# Tuning a nanobody against ribosomal protein bL21

The starting design was a 123-residue nanobody directed at bL21, a large ribosomal subunit protein from Katanobacteria. Structures and outcomes here all came from computation, and no affinity was measured. Numbering is sequential along each chain and follows no antibody scheme.

Target: MEYAVLQINEKQYIVEKDKEYKVDKLHSMEGEILTFDSVLLYVNGETVEIGKPFANLSINATVVKHARSPKVVGMVYKAKGHRRSYGHRQDYTVLKVTDFTHTT

Starting nanobody: QVQLVESGGGLVQAGGSLRLSCAASGRTSDIRDVGWFRQAPGKERESVAAINWVVGRTHYADSVKGRFTISRDNSKNTVYLQMNSLKPEDTAVYYCAARTNYGGYSLGEYDYWGQGTQVTVSS

Predicted structure:
């Protein structure tokens, strides 16, 4: 099993090749290929590379889309006035992780 | 929090070379990476090169690979862009940019920008 721990802003994501992930909103364009250096851990079978502070690996990902979390209809109907949690939908970006590239 | 000042632009003939500098000041310990971007007249700003402040890894746009080299002087909080074999299509205002978060190398992810330096390459 091949995976890595990628830090984006203040959050960490466990990622695998060819999979999509929701991350907090980025400002890159849809379709753009991003390269990330902030890899804290890399695992491939028996191989474990712990970052010091980062592993010798870059991760490429494609920006698939930007979206907002859907408004929950049940939460709207049950609201009896003002609720702050309903006014704060989360913006997110979907990334498709495409490649792990070892660096020297 | 972070201030960036570019220098080294000017007029040069095609085939010539220039070296741009980006001096960082302020809370420079917060910098995670620095990139060079450029904007030609009538075009959108595009990435040119970037250097990871922590591990020194470099990234280049395909259009400049083999011609441009980004580097950092660790003692001076300064990033350089050595531009060789310049072409008229390299004519643009060049900006350095920095960010203090972890992320991907993309125009939209940079928070701090210099004022820019003009590079003009004559045929």
């Amino acid at each position: 099993m091949e995976y890595a721990v990628l830090q984006i802003n203040e959050k960490q994501y466990i990622v695998e090749k060819d999979k999509e992930y929701k991350v907090d909103k980025l400002h890159s364009m849809e379709g753009e290929i991003l390269t990330f250096d902030s890899v804290l851990l890399y695992v491939n079978g028996e191989t474990v590379e712990i970052g010091k502070p980062f592993a010798n690996l870059s991760i490429n990902a494609t920006v698939v889309k930007h979206a907002r979390s859907p408004k929950v209809v049940g939460m709207v109907y049950k609201a009896k006035g003002h609720r702050r949690s309903y006014g704060h939908r989360q913006d997110y970006t979907v990334l498709k992780v495409t490649d792990f590239t070892h660096t020297t | 929090q972070v201030q960036l000042v570019e220098s080294g632009g000017g007029l040069v003939q095609a085939g010539g070379s220039l070296r741009l500098s980006c001096a960082a000041s302020g809370r420079t310990s917060d910098i995670r990476d620095v990139g060079w971007f450029r904007q030609a007249p009538g075009k959108e700003r595009e990435s040119v090169a970037a250097i990871n402040w922590v591990v020194g890894r470099t990234h280049y746009a395909d259009s400049v690979k083999g011609r441009f080299t980004i580097s950092r002087d660790n003692s001076k909080n300064t990033v350089y862009l050595q531009m060789n074999s310049l072409k008229p299509e390299d004519t643009a205002v060049y900006y350095c940019a920095a960010r203090t978060n972890y992320g991907g190398y993309s125009l939209g992810e940079y928070d701090y920008w210099g004022q820019g330096t003009q590079v003009t390459v004559s045929s």

The nanobody sat on the target through CDR2 and CDR3. In CDR2, V54 and V55 lay against the target's F54, with V54 also reaching P53. The binder's R57 formed a salt bridge with target D37 and a hydrogen bond to target T103, while its H59 hydrogen-bonded to D37.

CDR3 was fastened by main-chain hydrogen bonds from Y102 to target N9 and from Y105 to target T35. Y102 also rested on the target's Q7, S38 and F54, and Y105 on its T35 and D37. Binder N101 hydrogen-bonded to target N9, S106 to target S28 and E32, and E109 to the target's H27–S28 loop.

## Round 1: R57K+Y105I+S106R

With R57K+Y105I+S106R, the modelled interface deteriorated. No reliable pose emerged, so only the old contacts offered clues. Lysine kept R57's charge but lacked its broad hydrogen-bonding group, isoleucine removed Y105's hydroxyl near target D37, and arginine put bulk where a serine had met target S28 and E32. Any of these could have contributed.

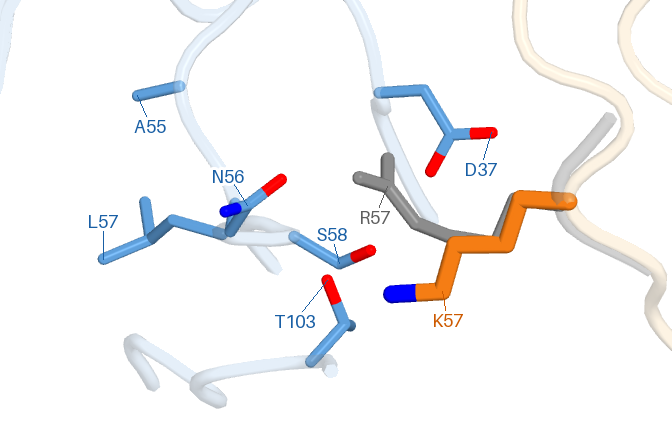
R57K laid onto the earlier pose near target D37, N56 and T103, with the old side chain gray, the new one orange and target residues blue. Throughout, dashed lines are the polar contacts of just the one model drawn; only those that persist from model to model count as bonds in the text.

## Round 2: Y102F

Y102F alone was predicted to be deleterious, and the binder could not be placed with confidence. Only a hydroxyl had been removed from the ring lying on target Q7, S38 and F54. Since the hydrogen bond to target N9 used the backbone, the contacts did not explain the result.

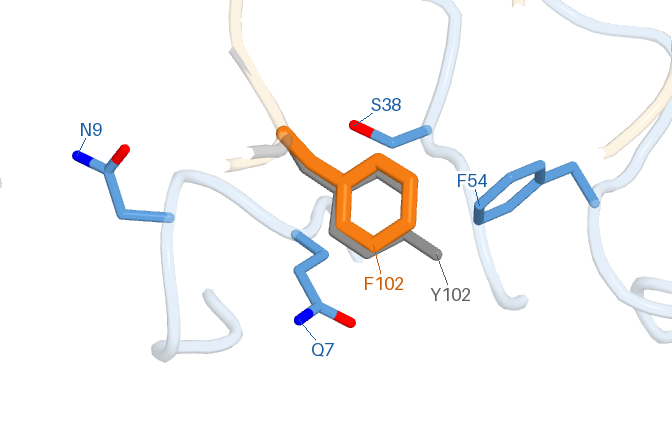
Y102F beside target Q7, N9, S38 and F54.

## Round 3: R32K

R32K was predicted to be beneficial and became the baseline. Neither arginine nor lysine at this CDR1 position made a lasting contact with the target, and the charge was unchanged. The effect was presumably indirect.

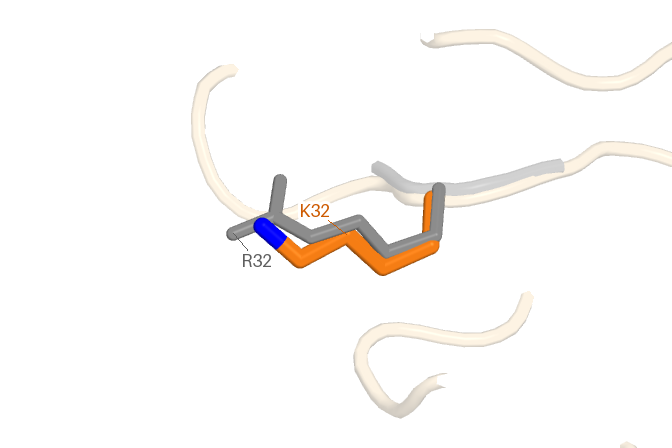
R32K, with no target residue near enough to draw.

## Round 4: Y102W+Y105L+E109S

Predicted binding was much weaker for Y102W+Y105L+E109S, which had no dependable pose. Tryptophan enlarged the ring against target F54, leucine could not reproduce Y105's hydrogen bond to target D37, and serine was probably too short to reach the target's H27–S28 loop. Their effects could not be separated.

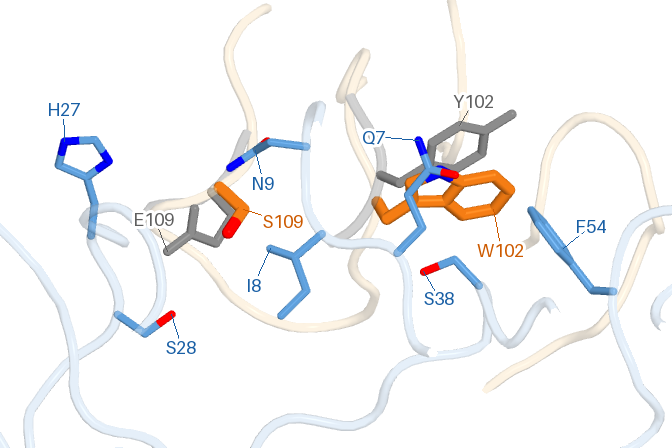
Y102W and E109S laid onto the earlier pose, with target Q7, N9, H27, S28 and F54 among the residues drawn.

## Round 5: D33G+N101T+S106G

D33G+N101T+S106G improved the modelled interface greatly, and all three were carried into the baseline. T101 hydrogen-bonded to target N9, which N101 had merely packed against in the previous baseline. G106 gave up the serine's hydrogen bonds to target S28 and E32 and only grazed that surface. Position 33 stayed out of contact.

Elsewhere, Y105 lost its packing on target T35, but CDR2 gained hydrogen bonds from N52 to target D37 and from R57 to target N56. The glycines may have let the loops settle differently, although no single substitution could be credited.

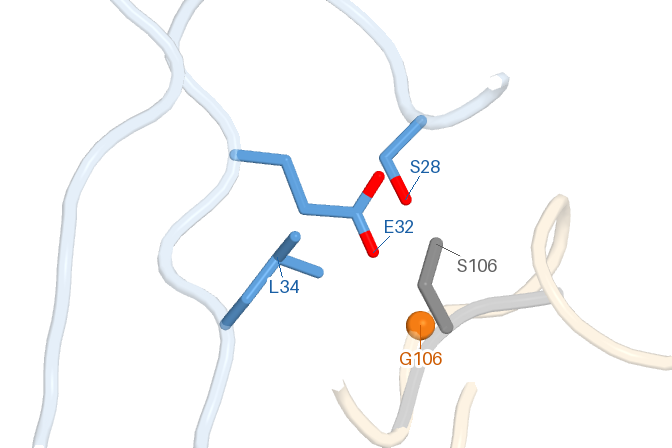
S106G beside target S28, E32 and L34.

## Round 6: R57D+G108A+E109L

R57D+G108A+E109L was predicted to destabilize the complex severely, and the pose became uncertain. R57 had hydrogen-bonded to target A55, N56 and T103 while lying on D37, so aspartate would have brought like charges together. Leucine could not accept E109's hydrogen bonds from target H27 and S28, and A108 added a methyl near the same loop.

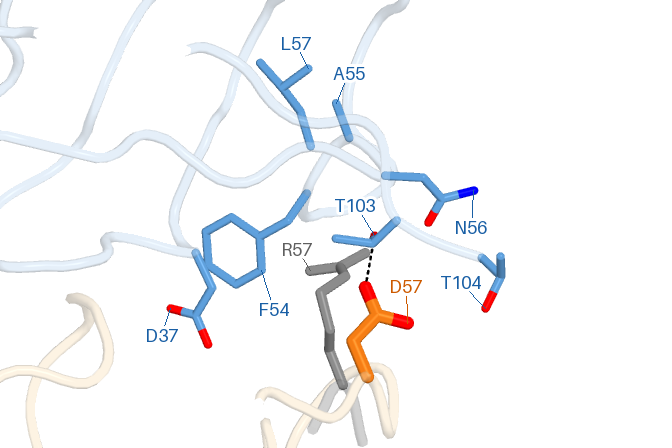
R57D near target D37, A55, N56 and T103.

## Round 7: V54F+Y102F

The V54F+Y102F variant was expected to be a much weaker binder. F102 kept the tyrosine's contacts, including the main-chain bond to target N9. The binder's new F54 still met the target's F54 but no longer reached P53. That suggested a poor fit for the larger side chain, though the pair did not isolate it.

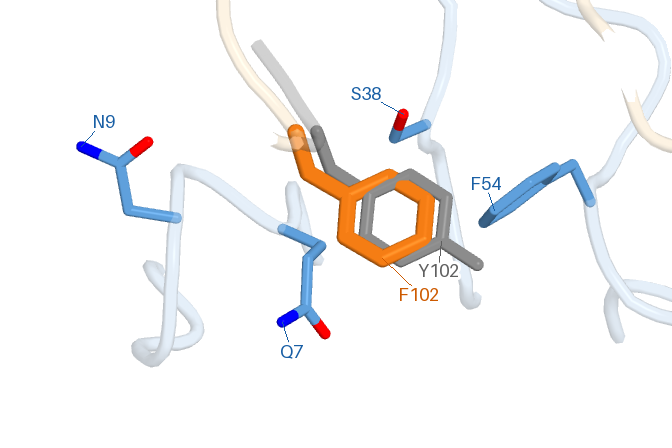
Y102F among target Q7, N9, S38 and F54.

## Round 8: G104A

G104A was predicted to be strongly deleterious. Glycine had skimmed the target strand at L34, T35 and F36. Alanine packed on L34 and F36, while the binder's H59 lost its packing on target T35. Even a methyl may have propped CDR3 away from the strand or restricted its backbone, so added contact did not mean a better fit.

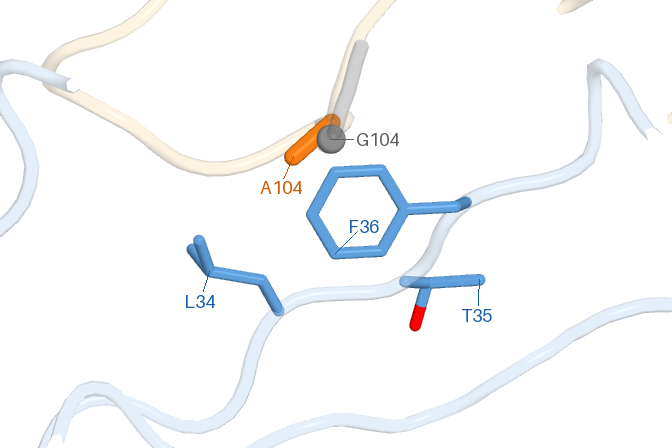
G104A against target L34, T35 and F36.

## Round 9: Y102K+G103S+Y105F

With Y102K+G103S+Y105F, the modelled interface deteriorated sharply. K102 kept backbone bonding to target N9 but lost the ring's packing on Q7, S38 and F54. S103, like the glycine, made only glancing contact. F105 held its main-chain bond to target T35 and packed on T35 and D37, but had no hydroxyl to offer D37.

R57 gained a bond to the backbone of target D37, whereas both CDR2 valines left target P53 and T101 lost its bond to target N9. The disturbance had apparently spread across both loops.

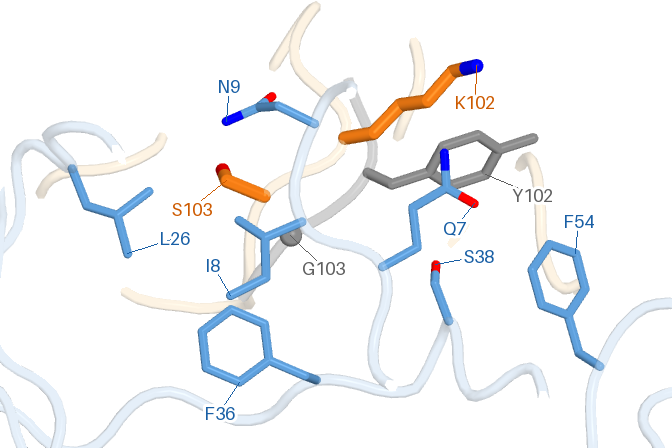
Y102K and G103S, with target Q7, N9, F36, S38 and F54 among the residues drawn.

## Round 10: T101E+G104V

For T101E+G104V, predicted binding was far weaker. E101 traded the hydrogen bond to target N9 for simple packing and brought a negative charge close to target E10. V104 pressed on target L34 and F36, as alanine had. Repulsion and crowding were both plausible.

New hydrogen bonds from binder R57, R99 and G103 did not compensate. V54 also slipped off target P53, and Y102 off target S38.

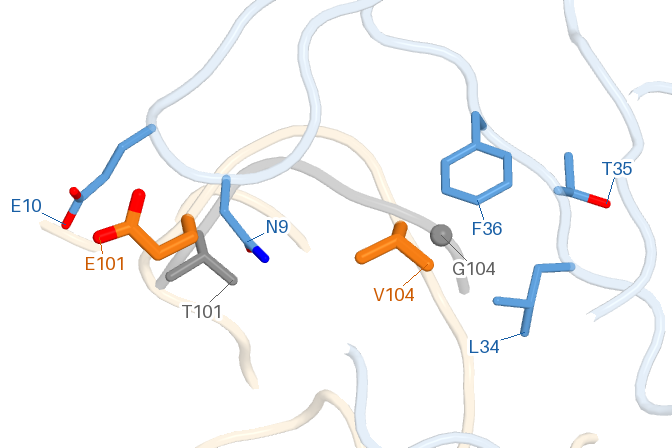
T101E and G104V near target N9, E10, L34, T35 and F36.

## Round 11: R57I+Y102G+E109D

R57I+Y102G+E109D was predicted to destabilize the complex greatly, leaving no trustworthy pose. Isoleucine lacked R57's hydrogen-bond donors, and glycine removed the ring from target F54. Aspartate preserved E109's charge but shortened its reach toward target H27 and S28. With so much altered, the cause remained unresolved.

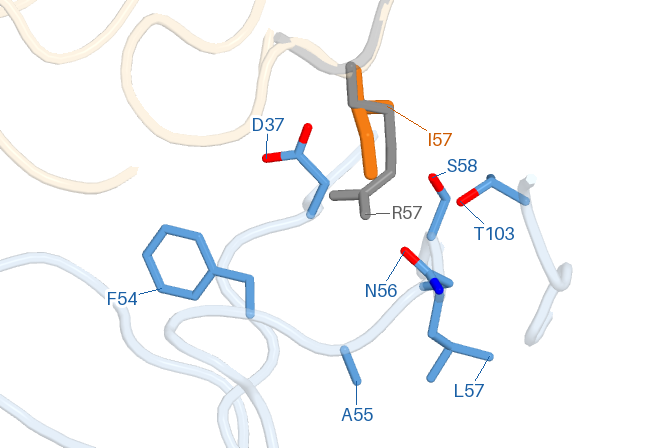
R57I laid onto the earlier pose near target D37, A55, N56 and T103.

## Round 12: V55F

The single substitution V55F gave what was expected to be a far weaker binder, without a settled pose. Valine had packed on the target's P53 and F54. Phenylalanine was also hydrophobic, so size or shape was the likelier problem.

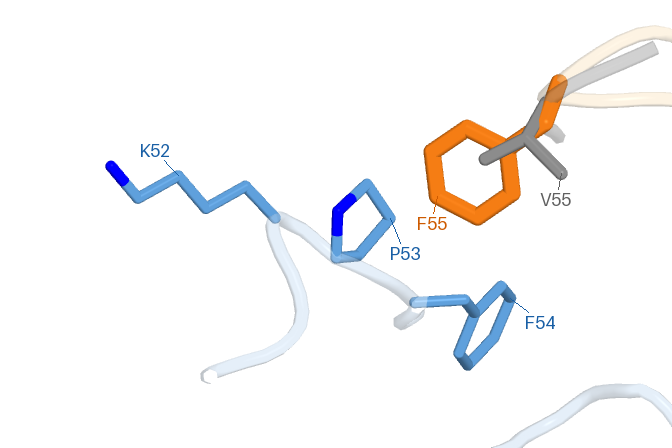
V55F laid onto the earlier pose beside target K52, P53 and F54.

## Round 13: V54F+L107R+E109Y

V54F+L107R+E109Y was predicted to be highly deleterious, and no convincing pose was found. Position 54 again carried a ring, and tyrosine replaced the carboxylate that had held target H27 and S28. L107 had only brushed target E32. If arginine offered any attraction there, it did not rescue the combination.

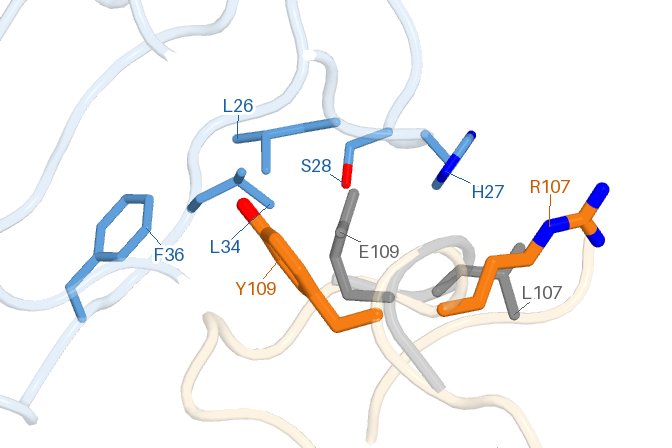
E109Y and L107R laid onto the earlier pose near target L26, H27, S28, L34 and F36.

## Round 14: T101E+G104V+G106S

Under T101E+G104V+G106S, the modelled interface deteriorated markedly. This was the round 10 pair with the original serine restored at 106, and now the pose itself was in doubt. Serine's earlier ability to bond to target S28 and E32 evidently did not offset the other changes.

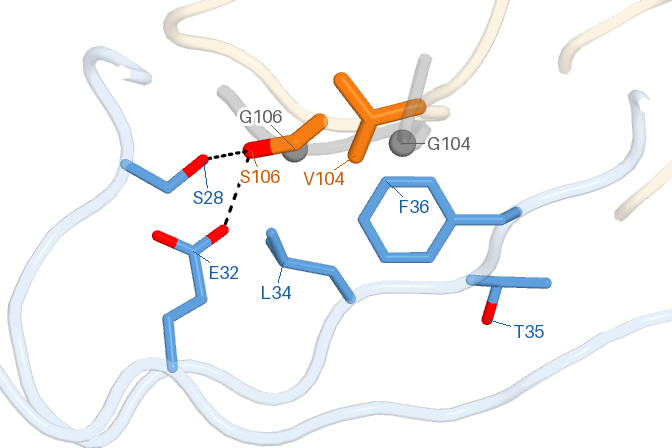
G104V and G106S near target S28, E32, L34, T35 and F36.

## Round 15: G33L+T58A+G104V

Predicted binding was much weaker with G33L+T58A+G104V, and the placement was unreliable. Neither G33 nor T58 had made steady target contact. Valine at 104 was the natural suspect, given the alanine result, but indirect effects from the other two could not be excluded.

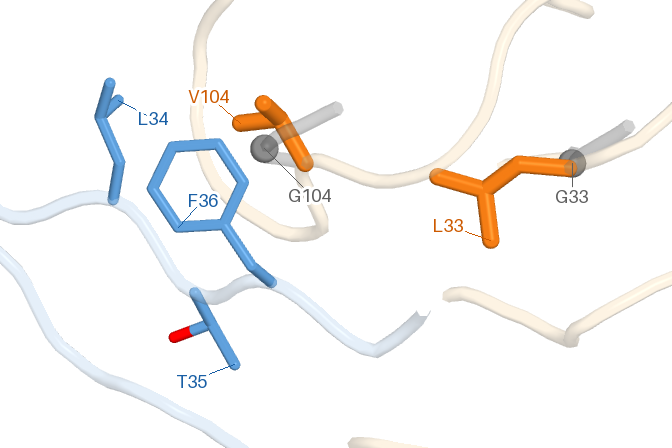
G104V and G33L, with target L34, T35 and F36.

## Round 16: V54W

V54W was predicted to destabilize the complex substantially. Valine had rested on the target's P53 and F54, whereas tryptophan found no lasting contact. Y102 picked up target I8, but T101 lost its bond to target N9. Together with the phenylalanine variants, this suggested that the site suited a compact side chain.

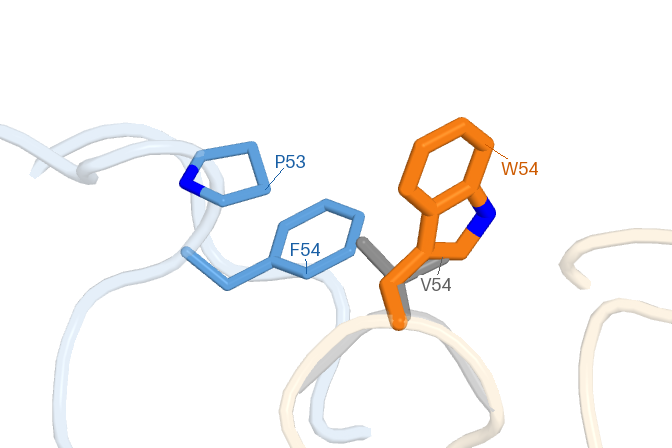
V54W near target P53 and F54.

## Round 17: Y105N+G106A

Y105N+G106A was expected to be a much weaker binder. N105 kept the main-chain bond to target T35 but lost tyrosine's packing and hydrogen bond at D37, probably for lack of reach. A106 packed on target E32. Added bonds from R57 to the backbone of target D37 and from Y102's backbone to target N9 did not make up the difference.

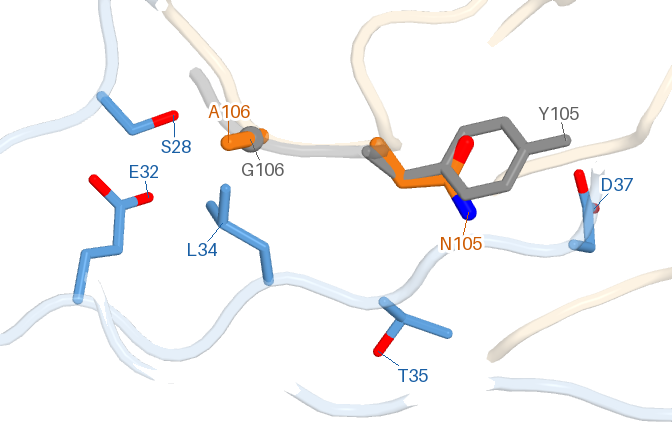
Y105N and G106A near target S28, E32, L34, T35 and D37.

## Round 18: Y102F+Y110F

With Y102F+Y110F the modelled interface improved, and the pair entered the baseline. F102 kept the main-chain bond to target N9 and the packing on S38 and F54, though not on Q7. Position 110 stayed out of contact, while R99 gained a hydrogen bond to target N9.

Y102F had been unfavorable alone in the starting design and again alongside V54F, so its effect seemed to depend on context. The contacts did not show which substitution supplied this gain.

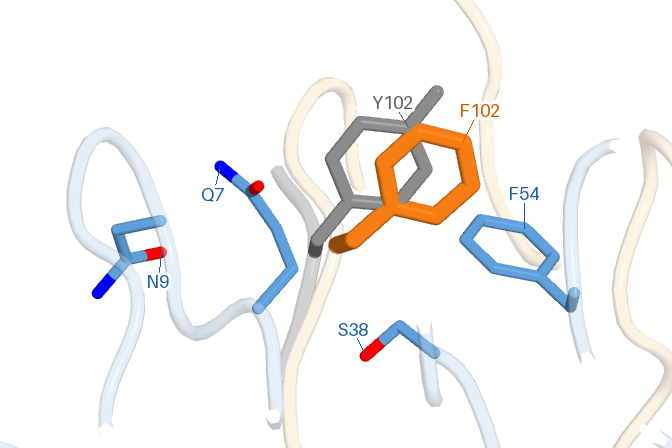
Y102F with target Q7, N9, S38 and F54.

## The resulting design

The best design overall came from round 18 and carried R32K+D33G+N101T+S106G+Y102F+Y110F. Its predicted binding was far stronger than that of the start, and its interface was modelled with confidence.

Final nanobody: QVQLVESGGGLVQAGGSLRLSCAASGRTSDIKGVGWFRQAPGKERESVAAINWVVGRTHYADSVKGRFTISRDNSKNTVYLQMNSLKPEDTAVYYCAARTTFGGYGLGEFDYWGQGTQVTVSS

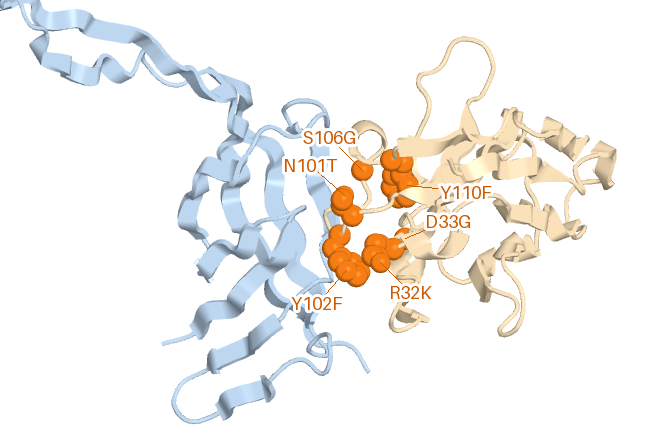
The final complex, with the target pale blue, the binder pale orange and side chains that differ from the start shown as orange spheres.

## What the target wanted

The predictions favored a CDR3 fastened by its backbone to target N9 and T35. That meant an aromatic ring, tyrosine or phenylalanine, at binder position 102 over target S38 and F54, and glycine at 104 beside the target strand. The best design also had glycine at 106 and met N9 with R99 and T101.

Around target D37, the models favored hydrogen-bonding partners: N52, H59 and Y105, with R57 reaching the nearby target N56 and T103. At the target's H27–S28 loop they favored the long carboxylate of E109. Every variant replacing R57, Y105 or E109 fared worse, although each carried other substitutions too.

The clearest things to avoid, each tested alone, were a large ring in place of the compact valines at binder positions 54 and 55, and even a methyl at 104. A negative charge at 57 or 101, near target D37 or E10, also looked unfavorable, on less direct evidence.